Engineer: The starting design is a minibinder against a bacterial HPr family phosphocarrier protein. How does it sit?

Target: MNTAKREVKVVNASGMHLRPAAAFVQTANKHKGCDIFVTRDGQRVNGKSIMGLVMLAAAKDTVLMIECNGEGANNALEELCLLIENKFGIDS

Starting binder: SSFSSGKKSAKQEKLEKKLDKLMDKLEKKMKEAFKLLMSVDEGDEEGRKELLKKFKELDKMFQEILKIMDELDN

A model of the two together, with the target as the first chain:
């Protein structure tokens, strides 16, 4: 079993709002063999849940810990961290 | 796609507009649900029932958004 985790900073102006959260979950769902979790200040949510991510209320400059457990964990982690670093594919 | 050089298809444009409308509607419904969440006391059984109904509706809308996003990737 593979386990991978990395801290990443939210860089888009609106933070982990509805559209960024949906993009994250869309990407996370491509990694079916992998459990994905996102933690903010000790609050850990399912990374495949839009509601969970929105409820984190992660604003710009918030540091999130992304945890991936299972098949393809390193690839999932890399792709999700790149998504966040590229502002969720949203230019704001 | 990274090498798209033409205009979007009519189907893709319709899906993007549908997604935008659904996202706007969902933002309003989330605001209403969170406002209710902040006003419901532990002993308010009617308020808790209404909140559960609103979260179930939100979950259905989340699933529709993901479906449209998957269609846009194809």
């Amino acid at each position: 079993m593979n386990t991978a985790k990395r801290e990443v900073k939210v860089v888009n102006a609106s933070g982990m709002h509805l559209r960024p959260a949906a993009a994250f979950v869309q990407t996370a769902n491509k990694h079916k063999g992998c459990d994905i979790f996102v933690t903010r200040d000790g609050q850990r949510v399912n990374g495949k849940s839009i509601m969970g991510l929105v409820m984190l209320a992660a604003a710009k400059d918030t540091v999130l810990m992304i945890e991936c457990n299972g098949e393809g964990a390193n690839n999932a982690l890399e792709e999700l961290c790149l998504l966040i670093e590229n502002k969720f594919g949203i230019d704001s | 796609s990274s090498f798209s050089s033409g205009k979007k298809s009519a189907k893709q444009e319709k899906l993007e507009k549908k997604l935008d409308k659904l996202m706007d509607k969902l933002e309003k419904k989330m605001k209403e649900a969170f406002k209710l969440l902040m006003s419901v006391d532990e002993g308010d059984e009617e308020g808790r029932k209404e909140l559960l109904k609103k979260f179930k509706e939100l979950d259905k809308m989340f699933q529709e958004i993901l479906k449209i996003m998957d269609e846009l990737d194809n």

Analyst: Two helices lie against a mostly helical patch. On binder helix 1, Asp20 forms a salt bridge with target Arg19, while Met23, Leu26, Glu27, Met30 and Phe34 collectively cover target Leu18, Arg19, Met51 and Val54. On helix 2, Phe55, Phe62, Leu66 and Met69 cover target Ala22, Ala23, Val25, Gln26, Ile50 and Met51, and Asp73 hydrogen-bonds to target Gln26. All structures and binding effects here are computed, not measured, and may be mistaken.

Engineer: One candidate combines p.Leu26Tyr, p.Met30Ile and p.Asp70Glu. Leu26 and Met30 touch target Leu18, Met30 also meets target Val54, and Asp70 grazes target Gln26. Which way do they push predicted binding?

Analyst: Downward, so the start remains the running best. Tyr26 adds target Ile50, and Ile30 trades target Leu18 for Met51. Binder Phe62 shifts and Leu66 loses target Ile50, suggesting disturbed packing, though no edit is isolated.

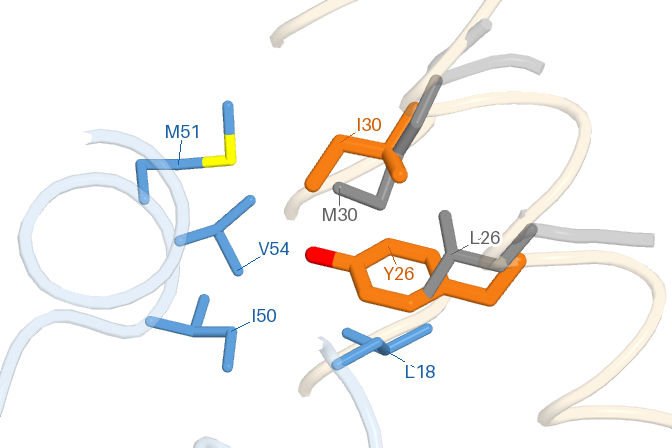
p.Met30Ile and p.Leu26Tyr with target Leu18, Ile50, Met51 and Val54; old side chains are gray, new ones orange and target residues blue. Only one of the repeated predictions is pictured each time, with dashes for its possible hydrogen bonds; the text goes by what most predictions agree on, which may be fewer bonds.

Engineer: Take p.Glu27His, p.Leu58Ile and p.Leu66Pro. Glu27 rests on target Leu18, Leu58 brushes target Met51, and Leu66 covers target Val25, Gln26 and Ile50. True or false: predicted binding falls below the running best.

Analyst: True, far below, with no reliable placement on the target. Proline lacks the backbone NH a helix needs, making it a plausible culprit.

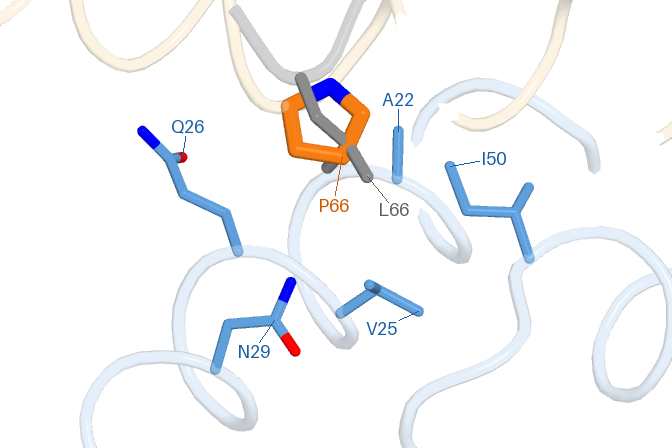
p.Leu66Pro with target Val25, Gln26 and Ile50.

Engineer: Next come p.Phe55Leu, p.Leu58Ile and p.Leu66Arg. Phe55 lies against target Met51, and the leucines sit as before. For deciding what to keep, should this bind worse?

Analyst: Yes, it is predicted to be much worse, again without a trustworthy arrangement. Arg66 may put charge against nonpolar target Val25 and Ile50, though the other edits could contribute.

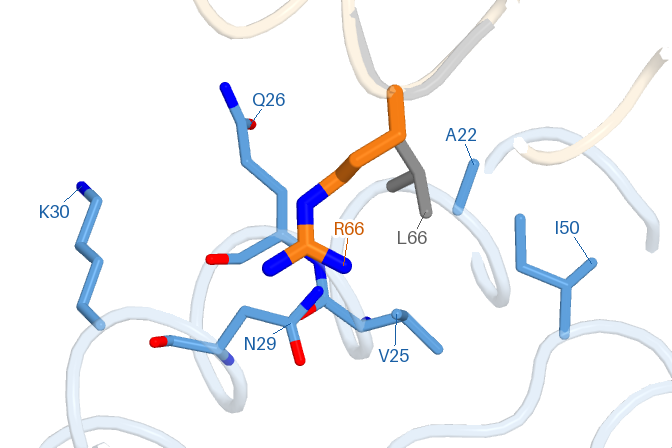
p.Leu66Arg, laid onto the earlier design's pose, with target Val25, Gln26 and Ile50.

Engineer: Hypothetically, would p.Phe55Lys alone, replacing that ring against target Met51, make binding worse or better?

Analyst: Better, in the prediction, and it becomes the running best. Lys55 makes no lasting contact, but binder Met30 moves onto target Met51, and Phe62 leaves that residue for target Ala22 and Val25. Removing the ring may let the helices settle differently.

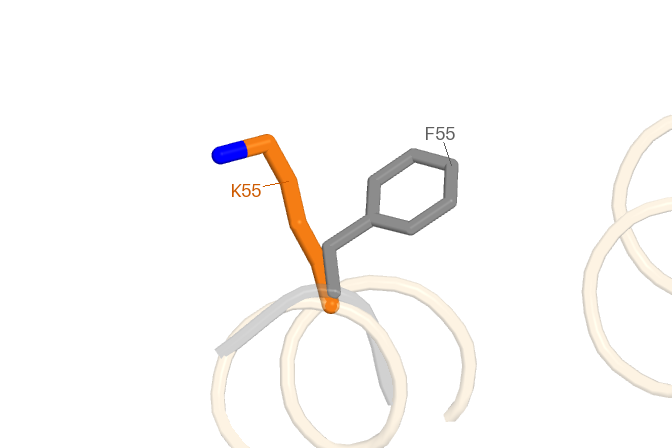
p.Phe55Lys, with the old binder laid onto the new pose and no target residue close enough to draw.

Engineer: Now p.Glu32Lys, p.Glu57Lys and p.Asp70Asn. Neither glutamate engages the target, and Asp70 currently hydrogen-bonds to target Gln26. Where does computed binding go?

Analyst: Up, and all three carry forward. Asn70 keeps the hydrogen bond, the lysines stay off the target, and binder Asp24 gains a salt bridge with target Arg19. Reduced negative charge might help, but the credit can't be divided.

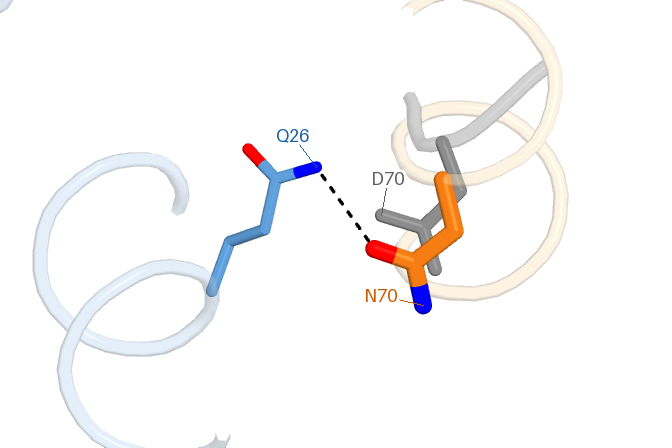
p.Asp70Asn with target Gln26.

Engineer: Consider p.Lys29His, where the lysine has no stable target contact. True or false: it is expected to bind less well than the running best.

Analyst: True, so it is dropped. His29 doesn't engage the target either, while binder Asp24 loses its bridge and Leu58 loses its hold on target Met51. Any effect seems indirect.

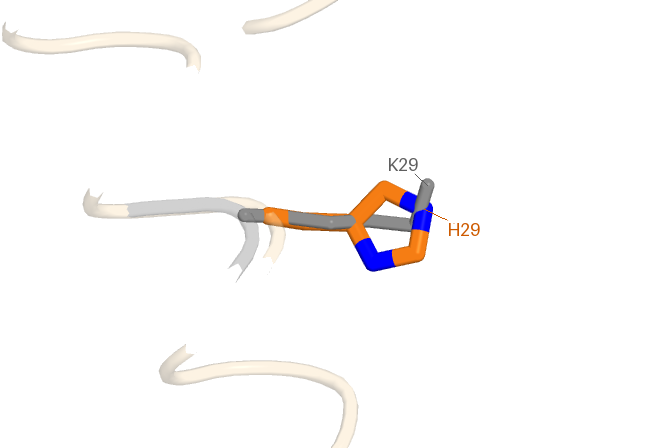
p.Lys29His, with no target residue near enough to draw.

Engineer: Another candidate has p.Ser9Thr, p.Lys29His and p.Leu58Gly. Ser9, in a loop, and Lys29 are free of the target, while Leu58 leans on target Met51. Should it bind worse?

Analyst: No, it is predicted to bind better and becomes the running best. His29 now reaches target Met51, binder Lys55 meets target Met55, and binder Asp59 hydrogen-bonds to target Ser49, although the Asp24 bridge goes. Since histidine alone hurts, glycine perhaps clears room for it; Thr9 touches nothing.

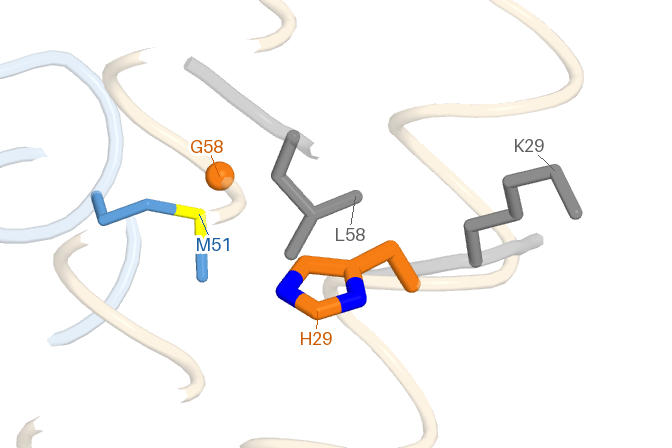
p.Leu58Gly and p.Lys29His with target Met51.

Engineer: Suppose we make p.Asp20Leu, p.Glu27Lys and p.Met30Ser. Asp20 pairs with target Arg19, Glu27 skims target His17 and Leu18, and Met30 contacts target Val54. Worse or better?

Analyst: Far worse, as modelled. Lys27 lies on target Leu18, but Leu20 offers no contact and Ser30 hardly reaches target Met51 and Val54. Losing both a charge pair and nonpolar bulk is a likely explanation.

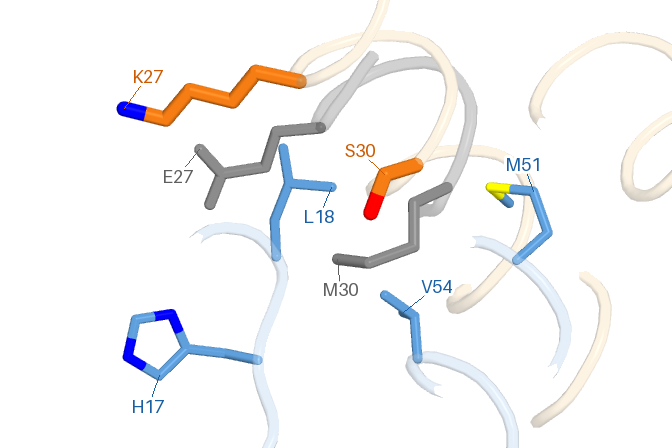
p.Met30Ser and p.Glu27Lys with target His17, Leu18, Met51 and Val54.

Engineer: Then p.Leu26Phe, p.Leu37Arg and p.Leu66Lys. Leu26 meets target Leu18, Leu37 grazes target Met55, and Leu66 now rests on target Gln26 and Asn29. Which direction does predicted binding take?

Analyst: Steeply downward, leaving no dependable model of the complex. Replacing Leu66 again accompanies a collapse, though a ring crowding binder position 26 could also matter.

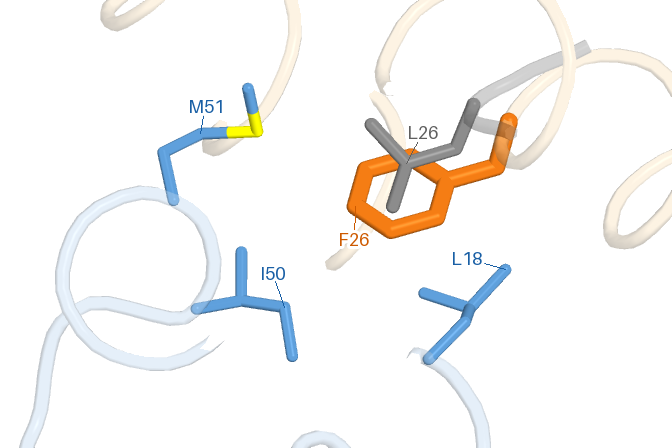
p.Leu26Phe with target Leu18, Ile50 and Met51.

Engineer: Try p.Met23Ile, p.Ala33Val and p.Asn70Val. Met23 covers target Leu18 and Arg19, Ala33 just reaches target Met51 and Met55, and Asn70 bonds to target Gln26. True or false: modelled binding weakens.

Analyst: True, drastically, and the binder's position becomes uncertain. All three new side chains branch near the backbone, which can strain helices, and valine cannot supply asparagine's hydrogen bond. Either might contribute.

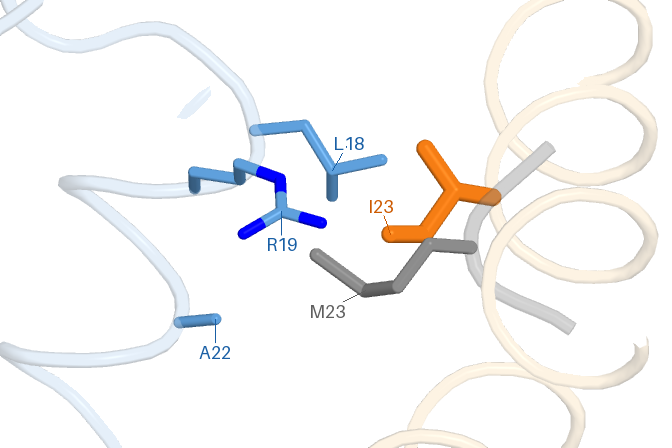
p.Met23Ile with target Leu18, Arg19 and Ala22.

Engineer: Before keeping or discarding p.Met23Asn, at that same spot over target Leu18 and Arg19, should we expect worse binding?

Analyst: Yes, far worse than the running best is the prediction. Asn23 loses both contacts, and binder Asp20 loses its salt bridge. A short polar side chain probably can't cover the leucine and the arginine's hydrocarbon stem.

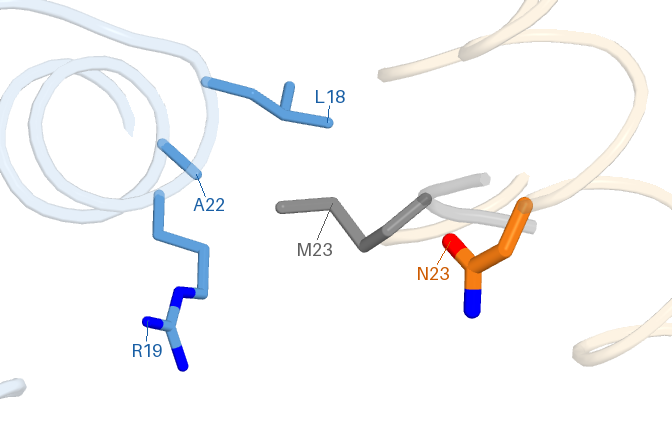
p.Met23Asn with target Leu18, Arg19 and Ala22.

Engineer: Would p.Lys14Arg, at a helix 1 position with no steady partner on the target, make binding worse or better?

Analyst: Neither; predicted binding is about the same, and Lys14 stays. Arginine keeps the charge and likewise remains outside the interface.

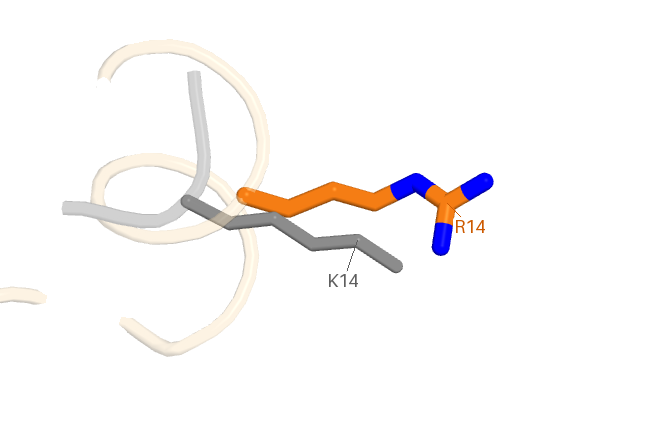
p.Lys14Arg, with no target residue within drawing range.

Engineer: How does p.Met23Phe, replacing the methionine on target Leu18 and Arg19, move predicted binding?

Analyst: It stays roughly put, so Met23 remains. Phenylalanine keeps both contacts and adds target Ala22. Comparable nonpolar coverage seems to suffice, and the extra contact brings no evident gain.

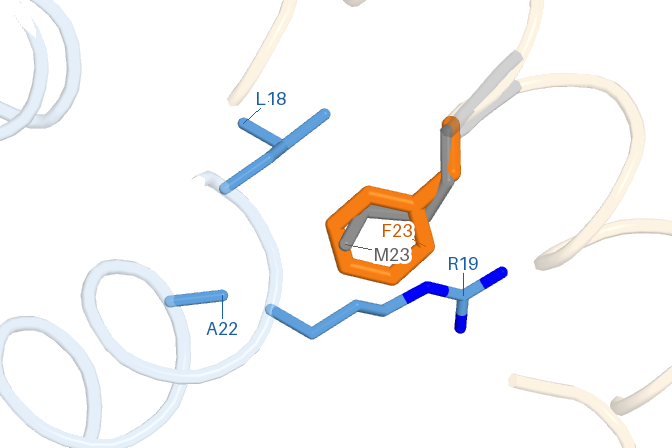
p.Met23Phe with target Leu18, Arg19 and Ala22.

Engineer: Now p.Glu27Ile, p.Ala33His and p.Met69Phe. Glu27 and Ala33 make only their glancing contacts, while Met69 lies on target Ala22 and Gln26, with a backbone hydrogen bond to the latter. True or false: expected binding declines.

Analyst: True, sharply, and no convincing docked structure emerges. Rings at binder positions 33 and 69 might crowd the interface, but the cause is unresolved.

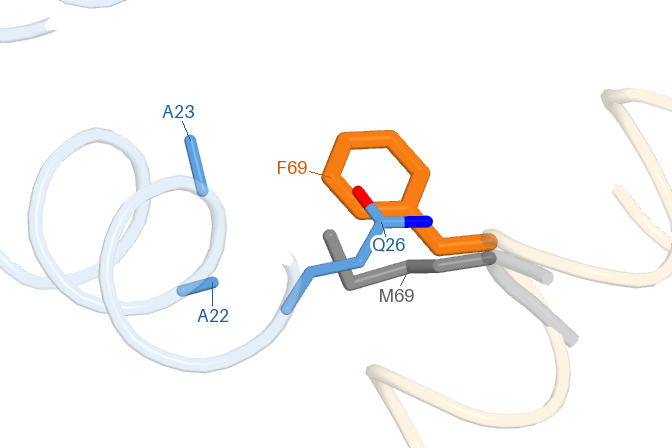
p.Met69Phe, laid onto the earlier design's pose, with target Ala22, Ala23 and Gln26.

Engineer: Here are p.Met30Val, p.Leu37Arg and p.Val40Ile. Met30 touches target Val54, Leu37 brushes target Met55, and Val40 sits in a loop without target contact. Should this candidate bind worse?

Analyst: No, it is predicted to bind better and takes over as the running best. Val30 touches target Met51 and Val54. Arg37 lies along target Met55 and hydrogen-bonds to its backbone, and binder Ala33 closes onto it too. Ile40 stays clear. A snugger fit around target Met55 may explain the gain, which belongs to the set. Evidently Arg37 is tolerable here, despite appearing in an earlier collapse.

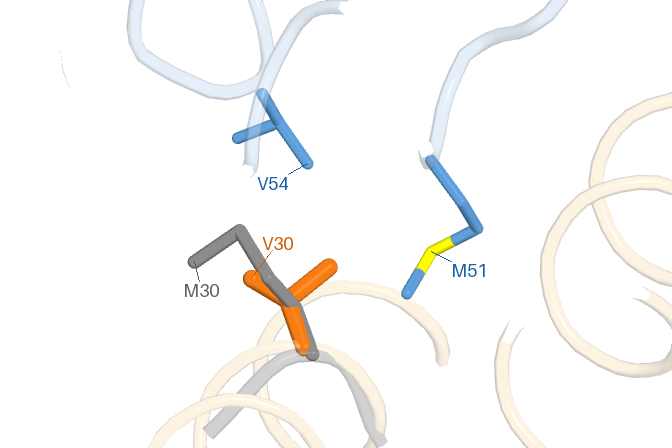
p.Met30Val with target Met51 and Val54.

Engineer: What if we add p.Ser4Pro, p.Lys11Arg and p.Met23Phe? Ser4 and Lys11 are off the interface, and Met23 still covers target Leu18 and Arg19. Worse or better?

Analyst: Neither, by the prediction, so none is kept. Phe23 again adds target Ala22, while Pro4 and Arg11 make no contact. The loop probably accommodates proline more easily than a helix would.

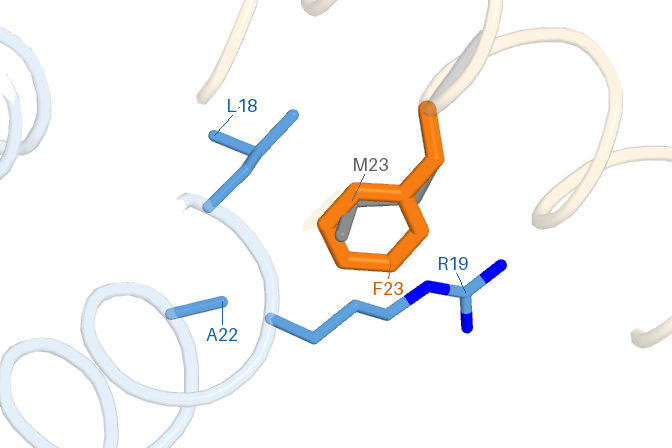
p.Met23Phe beside target Leu18, Arg19 and Ala22.

Engineer: Consider p.Asp59His, p.Phe62Ser and p.Met69Tyr. Asp59 hydrogen-bonds to target Ser49 and the backbone of Ile50 and Met51. Phe62 covers target Ala22, Val25 and Ile50, and Met69 meets target Ala22 and Gln26. Where does predicted binding head?

Analyst: Far downward. His59 loses those hydrogen bonds, Ser62 retains only target Ile50, and Tyr69 keeps the packing without the backbone bond. Aspartate suits the free NH groups at the start of a target helix, so its loss plausibly matters, alongside the missing ring.

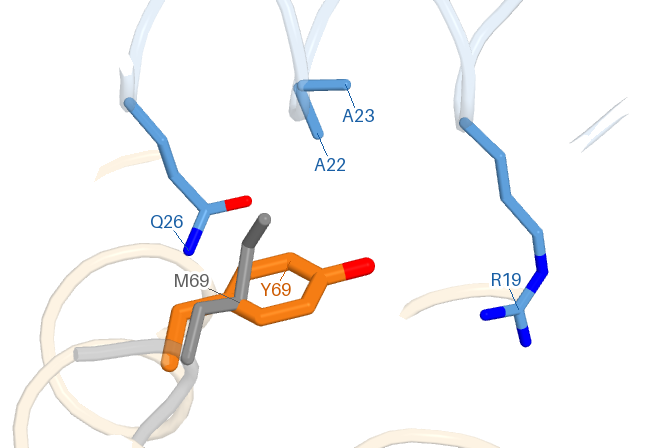
p.Met69Tyr with target Ala22, Ala23 and Gln26.

Engineer: Take p.Phe62Leu alone, changing the ring over target Ala22, Val25 and Ile50. True or false: computed binding is poorer than the running best's.

Analyst: True, much poorer. Leucine keeps target Val25 and Ile50 but misses Ala22, and binder Ala33 and Lys55 lose target Met55. Being nonpolar seems insufficient; the ring's size and shape probably seat the wider interface.

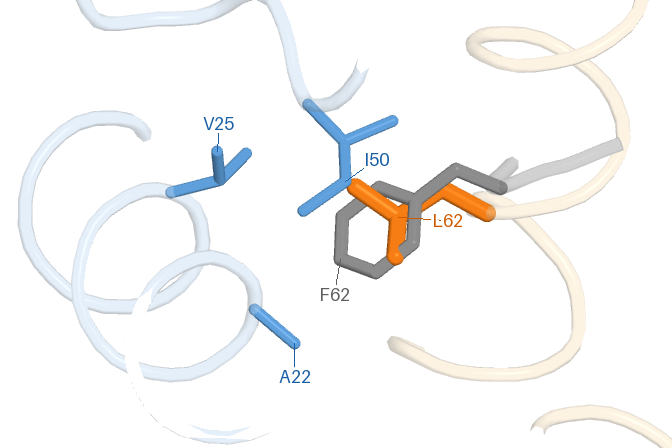
p.Phe62Leu with target Ala22, Val25 and Ile50.

Engineer: Should a candidate with p.Met23Phe, p.Arg48Gln and p.Lys54Met bind worse? Met23 sits on target Leu18 and Arg19, Arg48 has no lasting contact, and Lys54 grazes target Met51.

Analyst: No, it is predicted to bind about as well, and the running best stands. Phe23 adds target Ala22 as before, Gln48 stays clear, and Met54 still only grazes, so little changes at the interface.

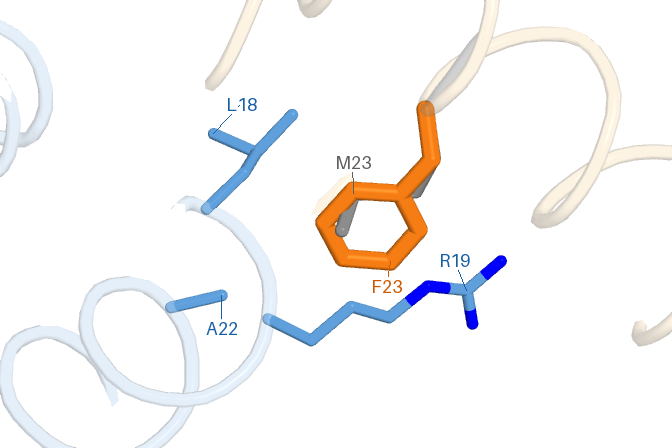
p.Met23Phe among target Leu18, Arg19 and Ala22.

Engineer: Which design comes out best overall?

Analyst: The one carrying p.Ser9Thr, p.Lys29His, p.Met30Val, p.Glu32Lys, p.Leu37Arg, p.Val40Ile, p.Phe55Lys, p.Glu57Lys, p.Leu58Gly and p.Asp70Asn. It is predicted to bind far better than the start, with a confidently modelled interface.

Final binder: SSFSSGKKTAKQEKLEKKLDKLMDKLEKHVKKAFKLRMSIDEGDEEGRKELLKKKKKGDKMFQEILKIMNELDN

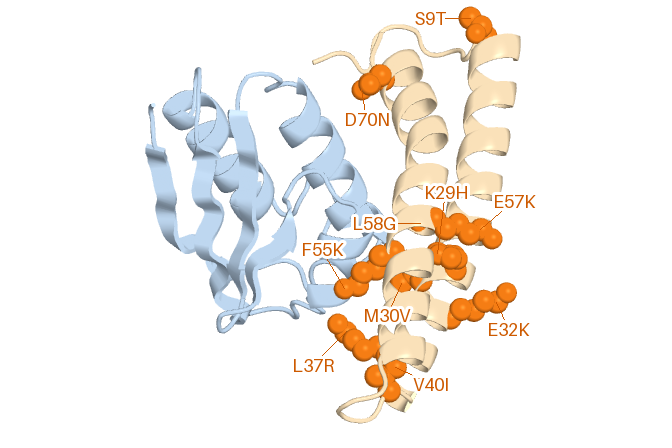
The whole final complex, with the target pale blue, the binder pale orange and side chains that differ from the start as orange spheres.

Engineer: What does this target want from a binder?

Analyst: The predictions favor a nonpolar center with polar anchors. The clearest evidence supports phenylalanine at binder position 62, over target Ala22, Val25 and Ile50, and methionine or phenylalanine at binder position 23, over target Leu18 and Arg19. Around target Met51, Val54 and Met55, they favor binder Lys55 over phenylalanine, His29 together with Gly58, and Val30 together with Arg37, beside a small Ala33.

Combined edits give weaker support for keeping binder Leu26, Leu66 and Met69, and for the anchors: Asp20 to target Arg19, Asp59 to target Ser49 and the adjoining backbone, and Asn70 to target Gln26. Binder Asp73 also bonds to that glutamine but is never varied.

The predictions argue against shrinking binder Phe62, putting a short polar residue at 23, or using His29 alone, and more tentatively against proline or positive charge at 66. Extra contact by itself does not ensure better predicted binding.